Scientist: What surface does this nanobody cover on its target, a plasmid stabilization system protein from Actinomycetota?

The target: MSRVELARRARKEIIDLDWPLSDAVVEALGLLKREPEAGRLLRGRLRGLWSLRVGTYRIIYQLDNDERVVRVLAVRHRSIASTTDPR

The starting binder: QLQLVESGGGLVQPGGSLRLSCEASGFTVSTSSMGWYRQAPGKQRELVAFILRYDLIEYADSVKGRFTISRDNAKNTVYLQMNSLRPEDTAIYYCAKLVGNFRGIYRGAVDYWGKGTPVTVSS

Predicted starting complex, target first:
């Protein structure tokens, strides 16, 4: 089972979400502990990152399999999820 | 009635370890968000660690890598394993039942406080 770490920006983005979406996102983070590869592996300029869908939002994350860490980089609306590299 | 009973505090030398326990009654730990806080003399109570009902775990930067929060759902108990203790870890440690929403938790909202268990790291 992997450890989930929130980058500072991702934490702020989740705090700014209204209920019930904020709760759904936190639930999805729990899923990522058990199933780190539950999302989609991204291509193109976001190559090497993962995306998990939660409603109209996307959780953008990295996997560090050596340390068993899921590092959550951003929580973005789908319309802007691929527009910038959150690394 | 809600009740949180902390135990496991005491006197320990720098570099030592302690394991704190928090036994809950009146609610189910496995479906709650729980935390450990501490208050040193003359200072404000501060977060040490929390574990959300989806097992999302966060630590204060000052304890990362040294402390581990966990729970045993069968015993309705939350633990704090404290390793590599330092004199600055000296405080009263409080178990807490956190509010149910993410925003409130990060803003420091607590539903119910335990009575606390003292930890002294002496050198």
């Amino acid at each position: 089972m992997s450890r989930v770490e929130l980058a500072r920006r991702a934490r702020k983005e989740i705090i700014d979400l209204d209920w019930p979406l904020s709760d759904a996102v936190v639930e999805a983070l729990g899923l990522l502990k058990r199933e780190p590869e539950a999302g989609r592996l991204l291509r193109g300029r976001l190559r090497g990152l993962w995306s998990l869908r939660v409603g109209t939002y996307r959780i953008i994350y990295q996997l560090d399999n050596d340390e068993r860490v899921v590092r959550v980089l951003a929580v973005r609306h789908r319309s802007i999820a691929s527009t910038t590299d959150p690394r | 009635q809600l009740q949180l009973v902390e135990s496991g505090g005491g006197l320990v030398q720098p570099g030592g370890s302690l394991r704190l326990s928090c036994e809950a009654s009146g609610f189910t730990v496995s479906t709650s968000s729980m935390g450990w806080y501490r208050q040193a003399p003359g200072k404000q109570r501060e977060l040490v660690a929390f574990i959300l009902r989806y097992d999302l775990i966060e630590y204060a930067d000052s304890v990362k890598g040294r402390f581990t929060i966990s729970r045993d759902n069968a015993k309705n108990t939350v633990y704090l394993q404290m390793n590599s203790l330092r004199p600055e870890d000296t405080a009263i440690y409080y178990c807490a039942k956190l509010v149910g929403n993410f925003r409130g938790i990060y803003r420091g909202a607590v539903d119910y406080w335990g009575k606390g268990t003292p930890v002294t790291v002496s050198s």

Colleague: A mostly helical face, where hydrophobic Ile14, Ile15 and Val26 lie among charged Arg11, Asp18 and Asp23. The binder reaches it with its CDR2 and CDR3 loops. All structures and binding changes here are computed, not measured. Numbering is sequential along each chain, with no antibody scheme.

Scientist: Do the binder edits R53K and V99T make it bind better?

Colleague: Yes, predicted binding goes up. In CDR2, Lys53 keeps arginine's charge and its salt bridge to target Asp23. Position 99 in CDR3 has no steady target contact either way, so the contacts don't explain the gain. Both edits enter the parent sequence, the best so far, on which each new variant is built and judged.

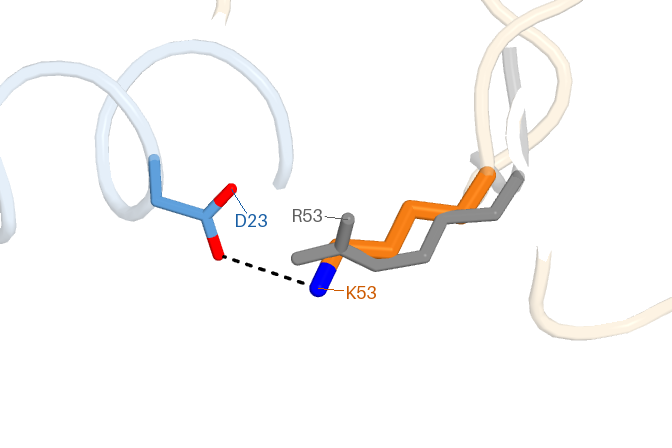
R53K beside target Asp23, with the old side chain gray, the new one orange and target residues blue. These views use one predicted model apiece and draw its polar contacts as dashes; the text counts only contacts that most of the models share.

Scientist: Is the D55I and Y106I variant likely to gain or lose affinity?

Colleague: Likely to lose a great deal. In the parent sequence, Asp55 in CDR2 makes a backbone hydrogen bond to target Lys33, and Tyr106 in CDR3 rests against target Arg11 and Ile15. The variant has no reliable placement, and either isoleucine could be responsible.

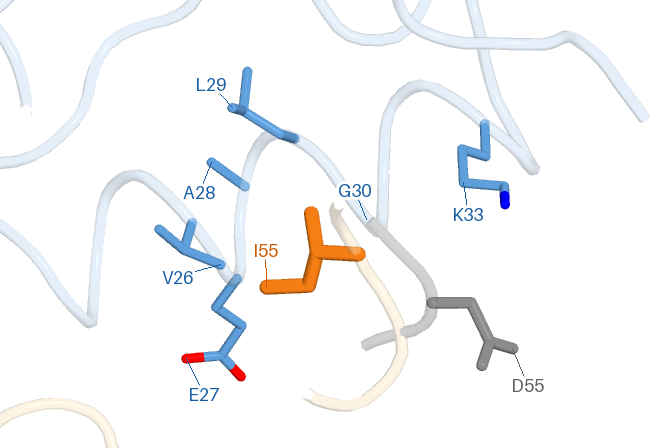
D55I overlaid on the parent pose, near target Glu27, Gly30 and Lys33.

Scientist: How do L52K and D55E alter recognition?

Colleague: Predicted recognition worsens sharply. Leu52 in CDR2 grazes target Val26 and Asp55 meets target Lys33, but the new contacts are uncertain. A charge beside valine may be costly, as may the longer acid.

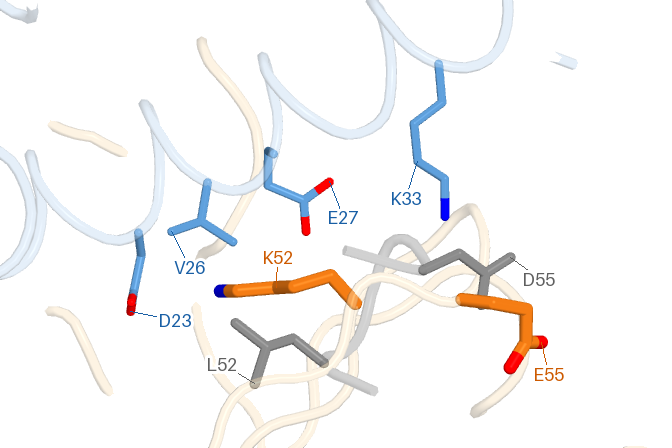
L52K and D55E with target Asp23, Val26, Glu27 and Lys33.

Scientist: Do F102M and R103D leave binding intact?

Colleague: No, they severely impair predicted binding, leaving no trustworthy pose. In the parent's CDR3, Phe102 covers target Ile14, Ile15 and Val26, while Arg103 hydrogen-bonds to the target backbone from Ile15 to Leu17 and pairs with Asp18. Aspartate would probably repel that acid, though the missing ring may matter too.

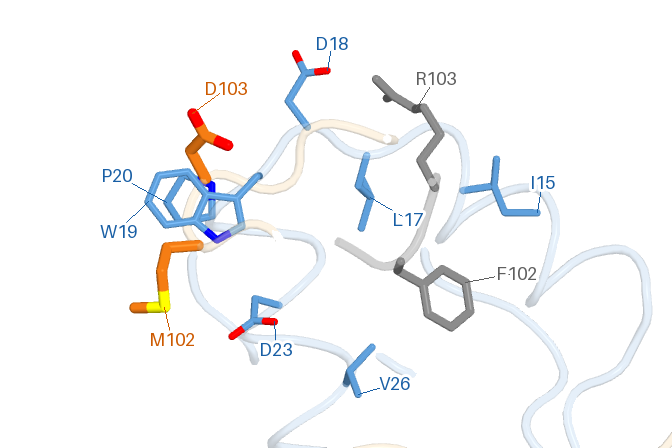
F102M and R103D overlaid on the parent pose, near target Ile15, Asp18 and Val26.

Scientist: Does D55E with G100I improve binding?

Colleague: No, it is predicted to bind far worse, and its placement is unclear. Gly100 in CDR3 skims target Asp23, so isoleucine might crowd that spot or strain the loop. Glu55 might also disturb the contact with target Lys33.

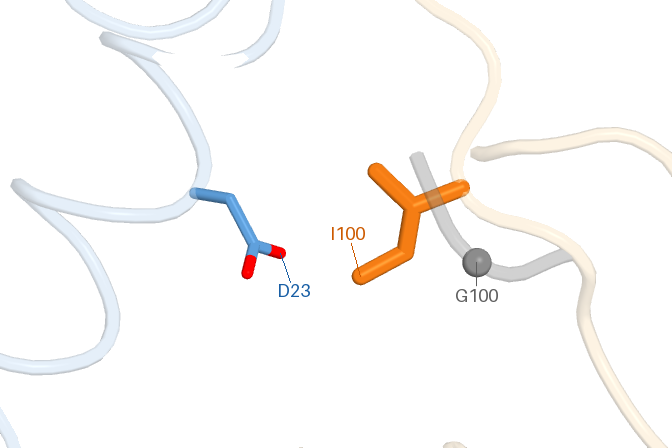
G100I overlaid on the parent pose, beside target Asp23.

Scientist: Should L52I with Y54E gain or lose affinity?

Colleague: It is likely to lose affinity. Tyr54 in CDR2 lies against target Val26 and Glu27, so glutamate would trade an aromatic surface for an acid near another acid. Isoleucine also reshapes the binder near target Val26. Without a dependable pose, both explanations are tentative.

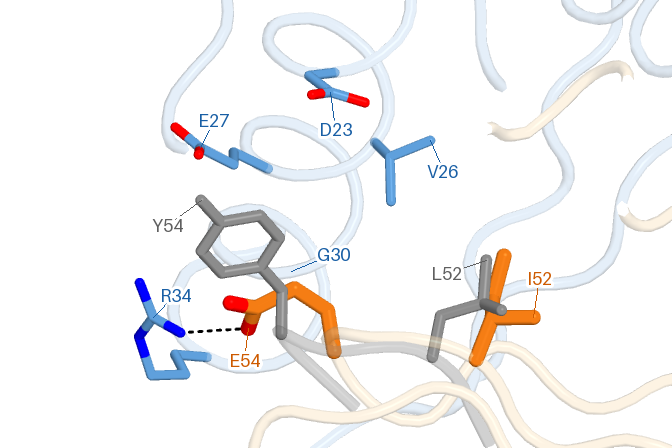
L52I and Y54E with target residues including Val26 and Glu27.

Scientist: What does K53P do to recognition?

Colleague: It becomes much worse in the prediction, with no settled arrangement. Proline cannot reproduce lysine's salt bridge to target Asp23, and its constrained backbone may distort CDR2.

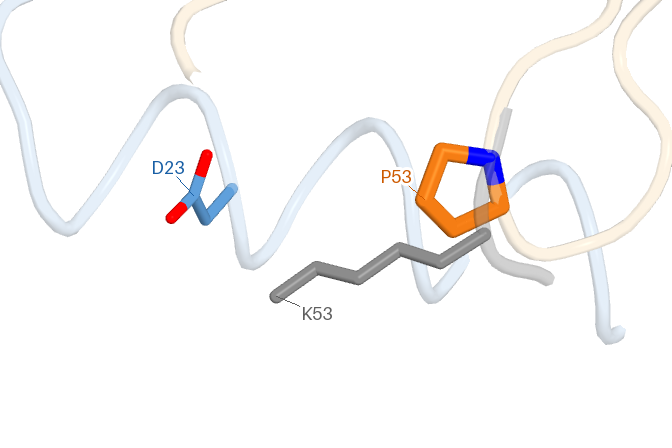
K53P beside target Asp23.

Scientist: Does L52F leave binding intact?

Colleague: Yes, and it improves predicted binding. Where leucine only brushes target Val26, phenylalanine sits against it, plausibly filling spare room. Binder Lys53 also reaches that valine, and Tyr54 gains a hydrogen bond to target Glu27 and contact with Gly30. The links from Lys53 to target Asp23 and from Asp55 to target Lys33 disappear, so neither seems essential. Phe52 joins the parent sequence.

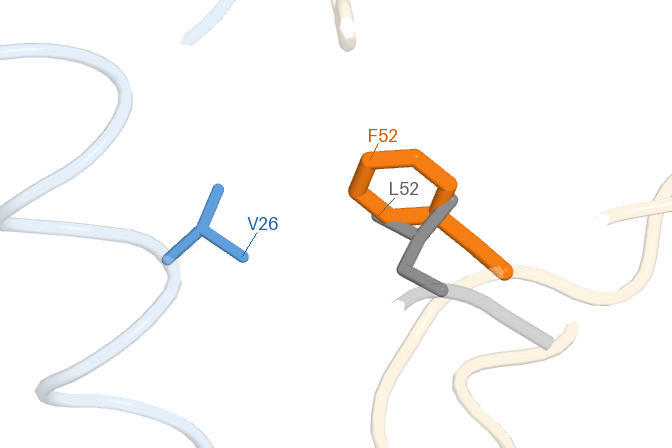
L52F beside target Val26.

Scientist: Do F52M and F102L make it bind better?

Colleague: No, modelled binding falls. Met52 loses steady contact with target Val26. Phe102 in this parent touches target Leu6, Arg11, Ile14 and Ile15, but Leu102 keeps only Ile14. Both rings seem to offer reach that their replacements lack, though their effects aren't separable.

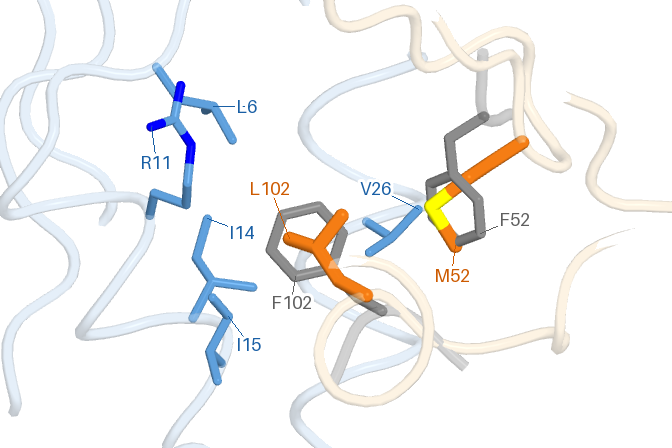
F52M and F102L with target Leu6, Arg11, Ile14, Ile15 and Val26.

Scientist: Is F102I alone likely to gain or lose affinity?

Colleague: Likely to lose it. Ile102 also retains only target Ile14, and binder Tyr54 loses its hydrogen bond to target Glu27. Hydrophobicity alone appears insufficient here: a broad, flat ring probably spans the patch better.

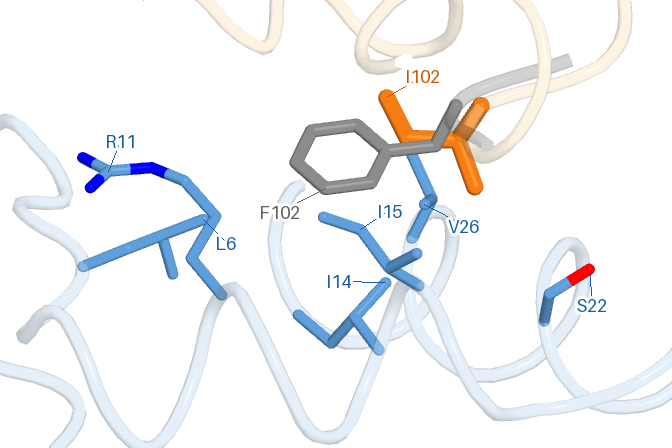
F102I with target residues including Leu6, Arg11, Ile14 and Ile15.

Scientist: How do F102L and Y106A change recognition?

Colleague: It is predicted to deteriorate greatly. Both original rings lean on target Arg11 and Ile15, and smaller side chains presumably leave that surface poorly covered. The variant can't be placed with confidence.

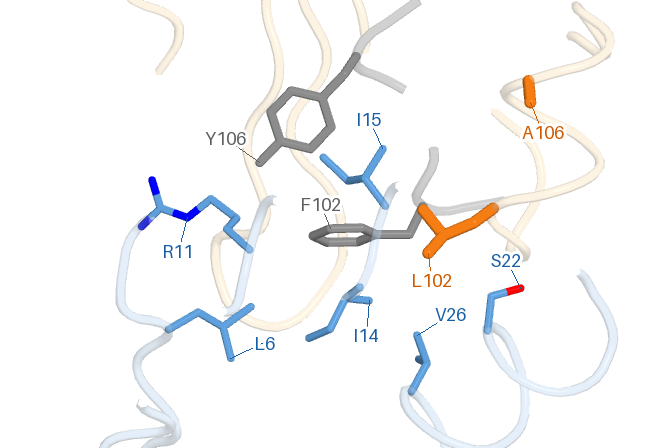
F102L and Y106A with target residues including Arg11, Ile14 and Ile15.

Scientist: Does Y106G by itself preserve binding?

Colleague: No, it impairs computed binding. Glycine loses tyrosine's contacts with target Arg11 and Ile15, and the pose shifts, moving binder Tyr54 from target Val26 toward Val4, Leu6 and Leu29. Tyr106 may therefore help orient the whole binder.

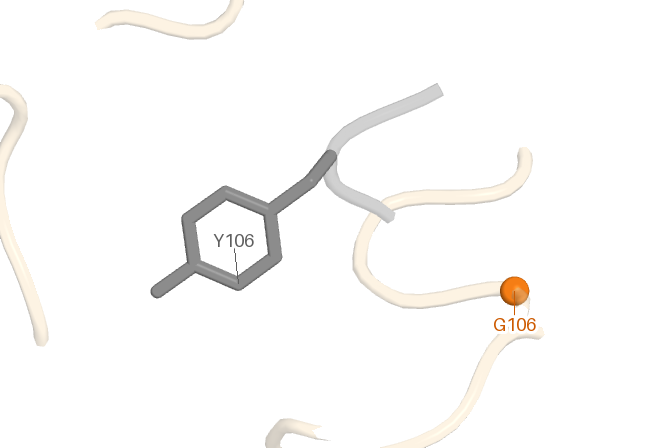
Y106G with the old binder laid onto the new pose, and no target residue close enough to draw.

Scientist: Do Y54L and R103K increase binding?

Colleague: No, expected binding drops steeply, and the pose is unresolved. Leucine lacks the hydroxyl that Tyr54 can offer target Glu27. Lysine keeps a charge for target Asp18, but probably can't match arginine's spread of hydrogen bonds to the target backbone. Either edit could dominate.

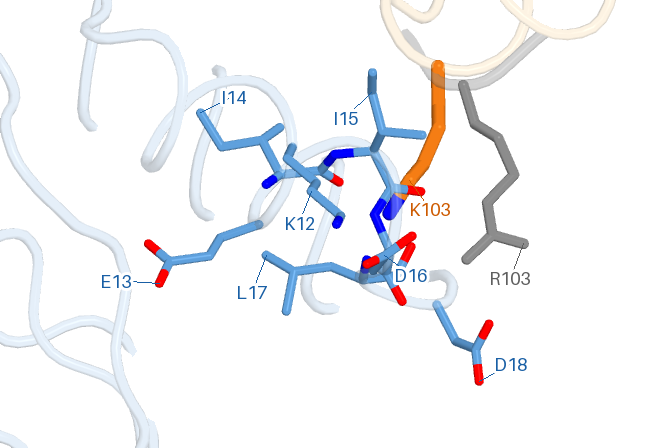
R103K overlaid on the parent pose, near target Ile15, Asp16, Leu17 and Asp18.

Scientist: Would E58L gain or lose affinity?

Colleague: It is likely to lose a lot. Glu58 in CDR2 touches target Leu6 and forms a salt bridge with Arg11. Leucine still touches that arginine but can't balance its charge, which plausibly explains the loss. Binder Phe52 also comes off target Val26.

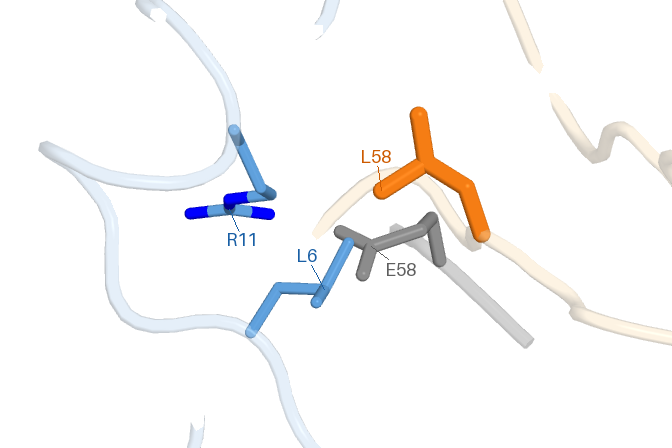
E58L with target Leu6 and Arg11.

Scientist: How does L56W affect recognition?

Colleague: Predicted recognition is far worse. Leu56 in CDR2 contacts target Leu6, while tryptophan adds Val4, Val26, Leu29 and Lys33. However, binder Lys53 leaves target Val26, and Tyr54 loses its hydrogen bond to target Glu27. The bulky ring may displace its neighbours, though the contacts don't fully explain so large a drop.

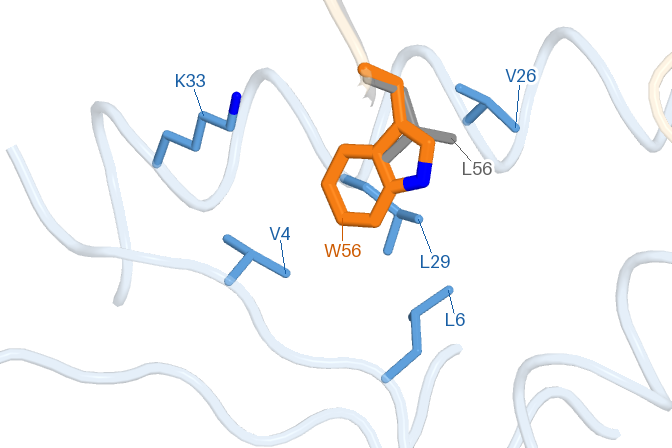
L56W with the old binder laid onto the new pose, near target Val4, Leu6, Val26, Leu29 and Lys33.

Scientist: Do I57E and E58D leave binding intact?

Colleague: Yes, and predicted binding improves. In CDR2, Glu57 just reaches target Val4, where isoleucine has no steady contact. Asp58 keeps both the contact with target Leu6 and the salt bridge to Arg11. Binder Phe102 trades target Leu6 for Val26, and Tyr54 gives up its hydrogen bond. The shorter acid may seat the binder better, but neither edit can be credited alone. Both pass into the parent sequence.

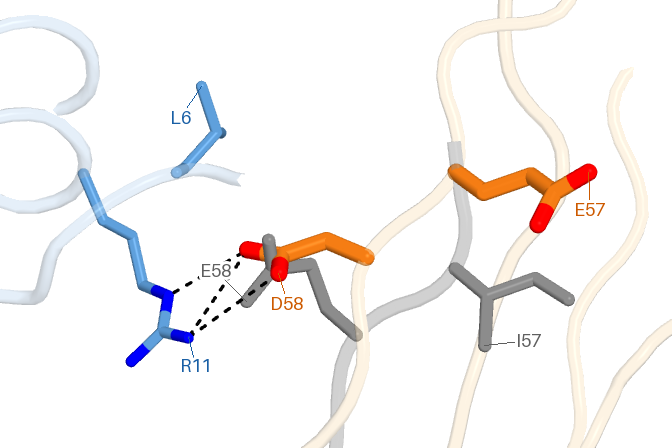
I57E and E58D with target Leu6 and Arg11.

Scientist: Do D55H and Y106Q make it bind better?

Colleague: No, it is predicted to bind much worse, with no reliable pose. Histidine may upset Asp55's backbone hydrogen bond to target Lys33, present in this parent, and glutamine lacks the ring that Tyr106 lays against target Arg11 and Ile15.

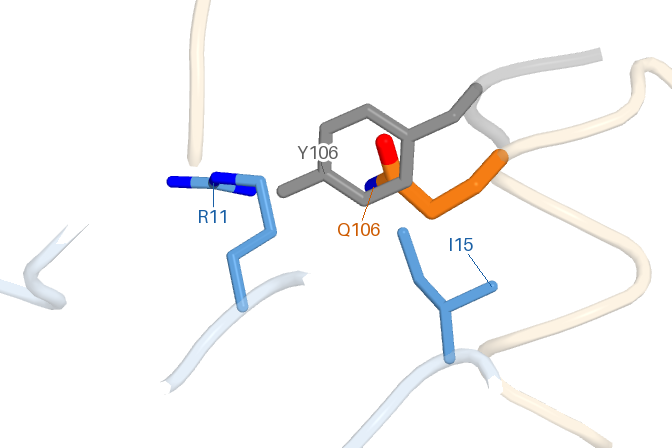
Y106Q with target Arg11 and Ile15.

Scientist: Which variant ranks highest overall?

Colleague: The one carrying L52F, R53K, I57E, E58D and V99T. Its predicted binding is far better than the start's, with moderate confidence in the modelled interface.

Its sequence: QLQLVESGGGLVQPGGSLRLSCEASGFTVSTSSMGWYRQAPGKQRELVAFIFKYDLEDYADSVKGRFTISRDNAKNTVYLQMNSLRPEDTAIYYCAKLTGNFRGIYRGAVDYWGKGTPVTVSS

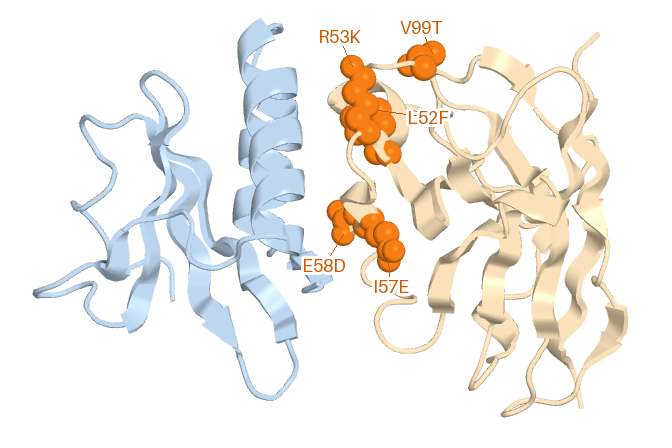
The whole final complex, target pale blue and binder pale orange, with side chains that differ from the start as orange spheres.

Scientist: What does this target want from a binder?

Colleague: The predictions favor aromatic rings over its hydrophobic patch: binder Phe52 and Tyr54 on target Val26, Phe102 across target Ile14, Ile15 and Val26, and Tyr106 against target Ile15 and Arg11. Around them they favor complementary charges: an acid at binder position 58 for target Arg11, Lys53 near target Asp23, and Arg103 for target Asp18 and the adjoining backbone. Support for Tyr54 and Arg103 is less direct, since neither is edited alone.

They disfavor shrinking the binder's rings at 102 and 106, replacing the acid at 58 with leucine, and putting proline at 53 or tryptophan in place of Leu56. Replacing binder Asp55 also looks risky, though it only changes alongside other edits. A side chain that fits its neighbours appears to matter more than one that touches more of the target.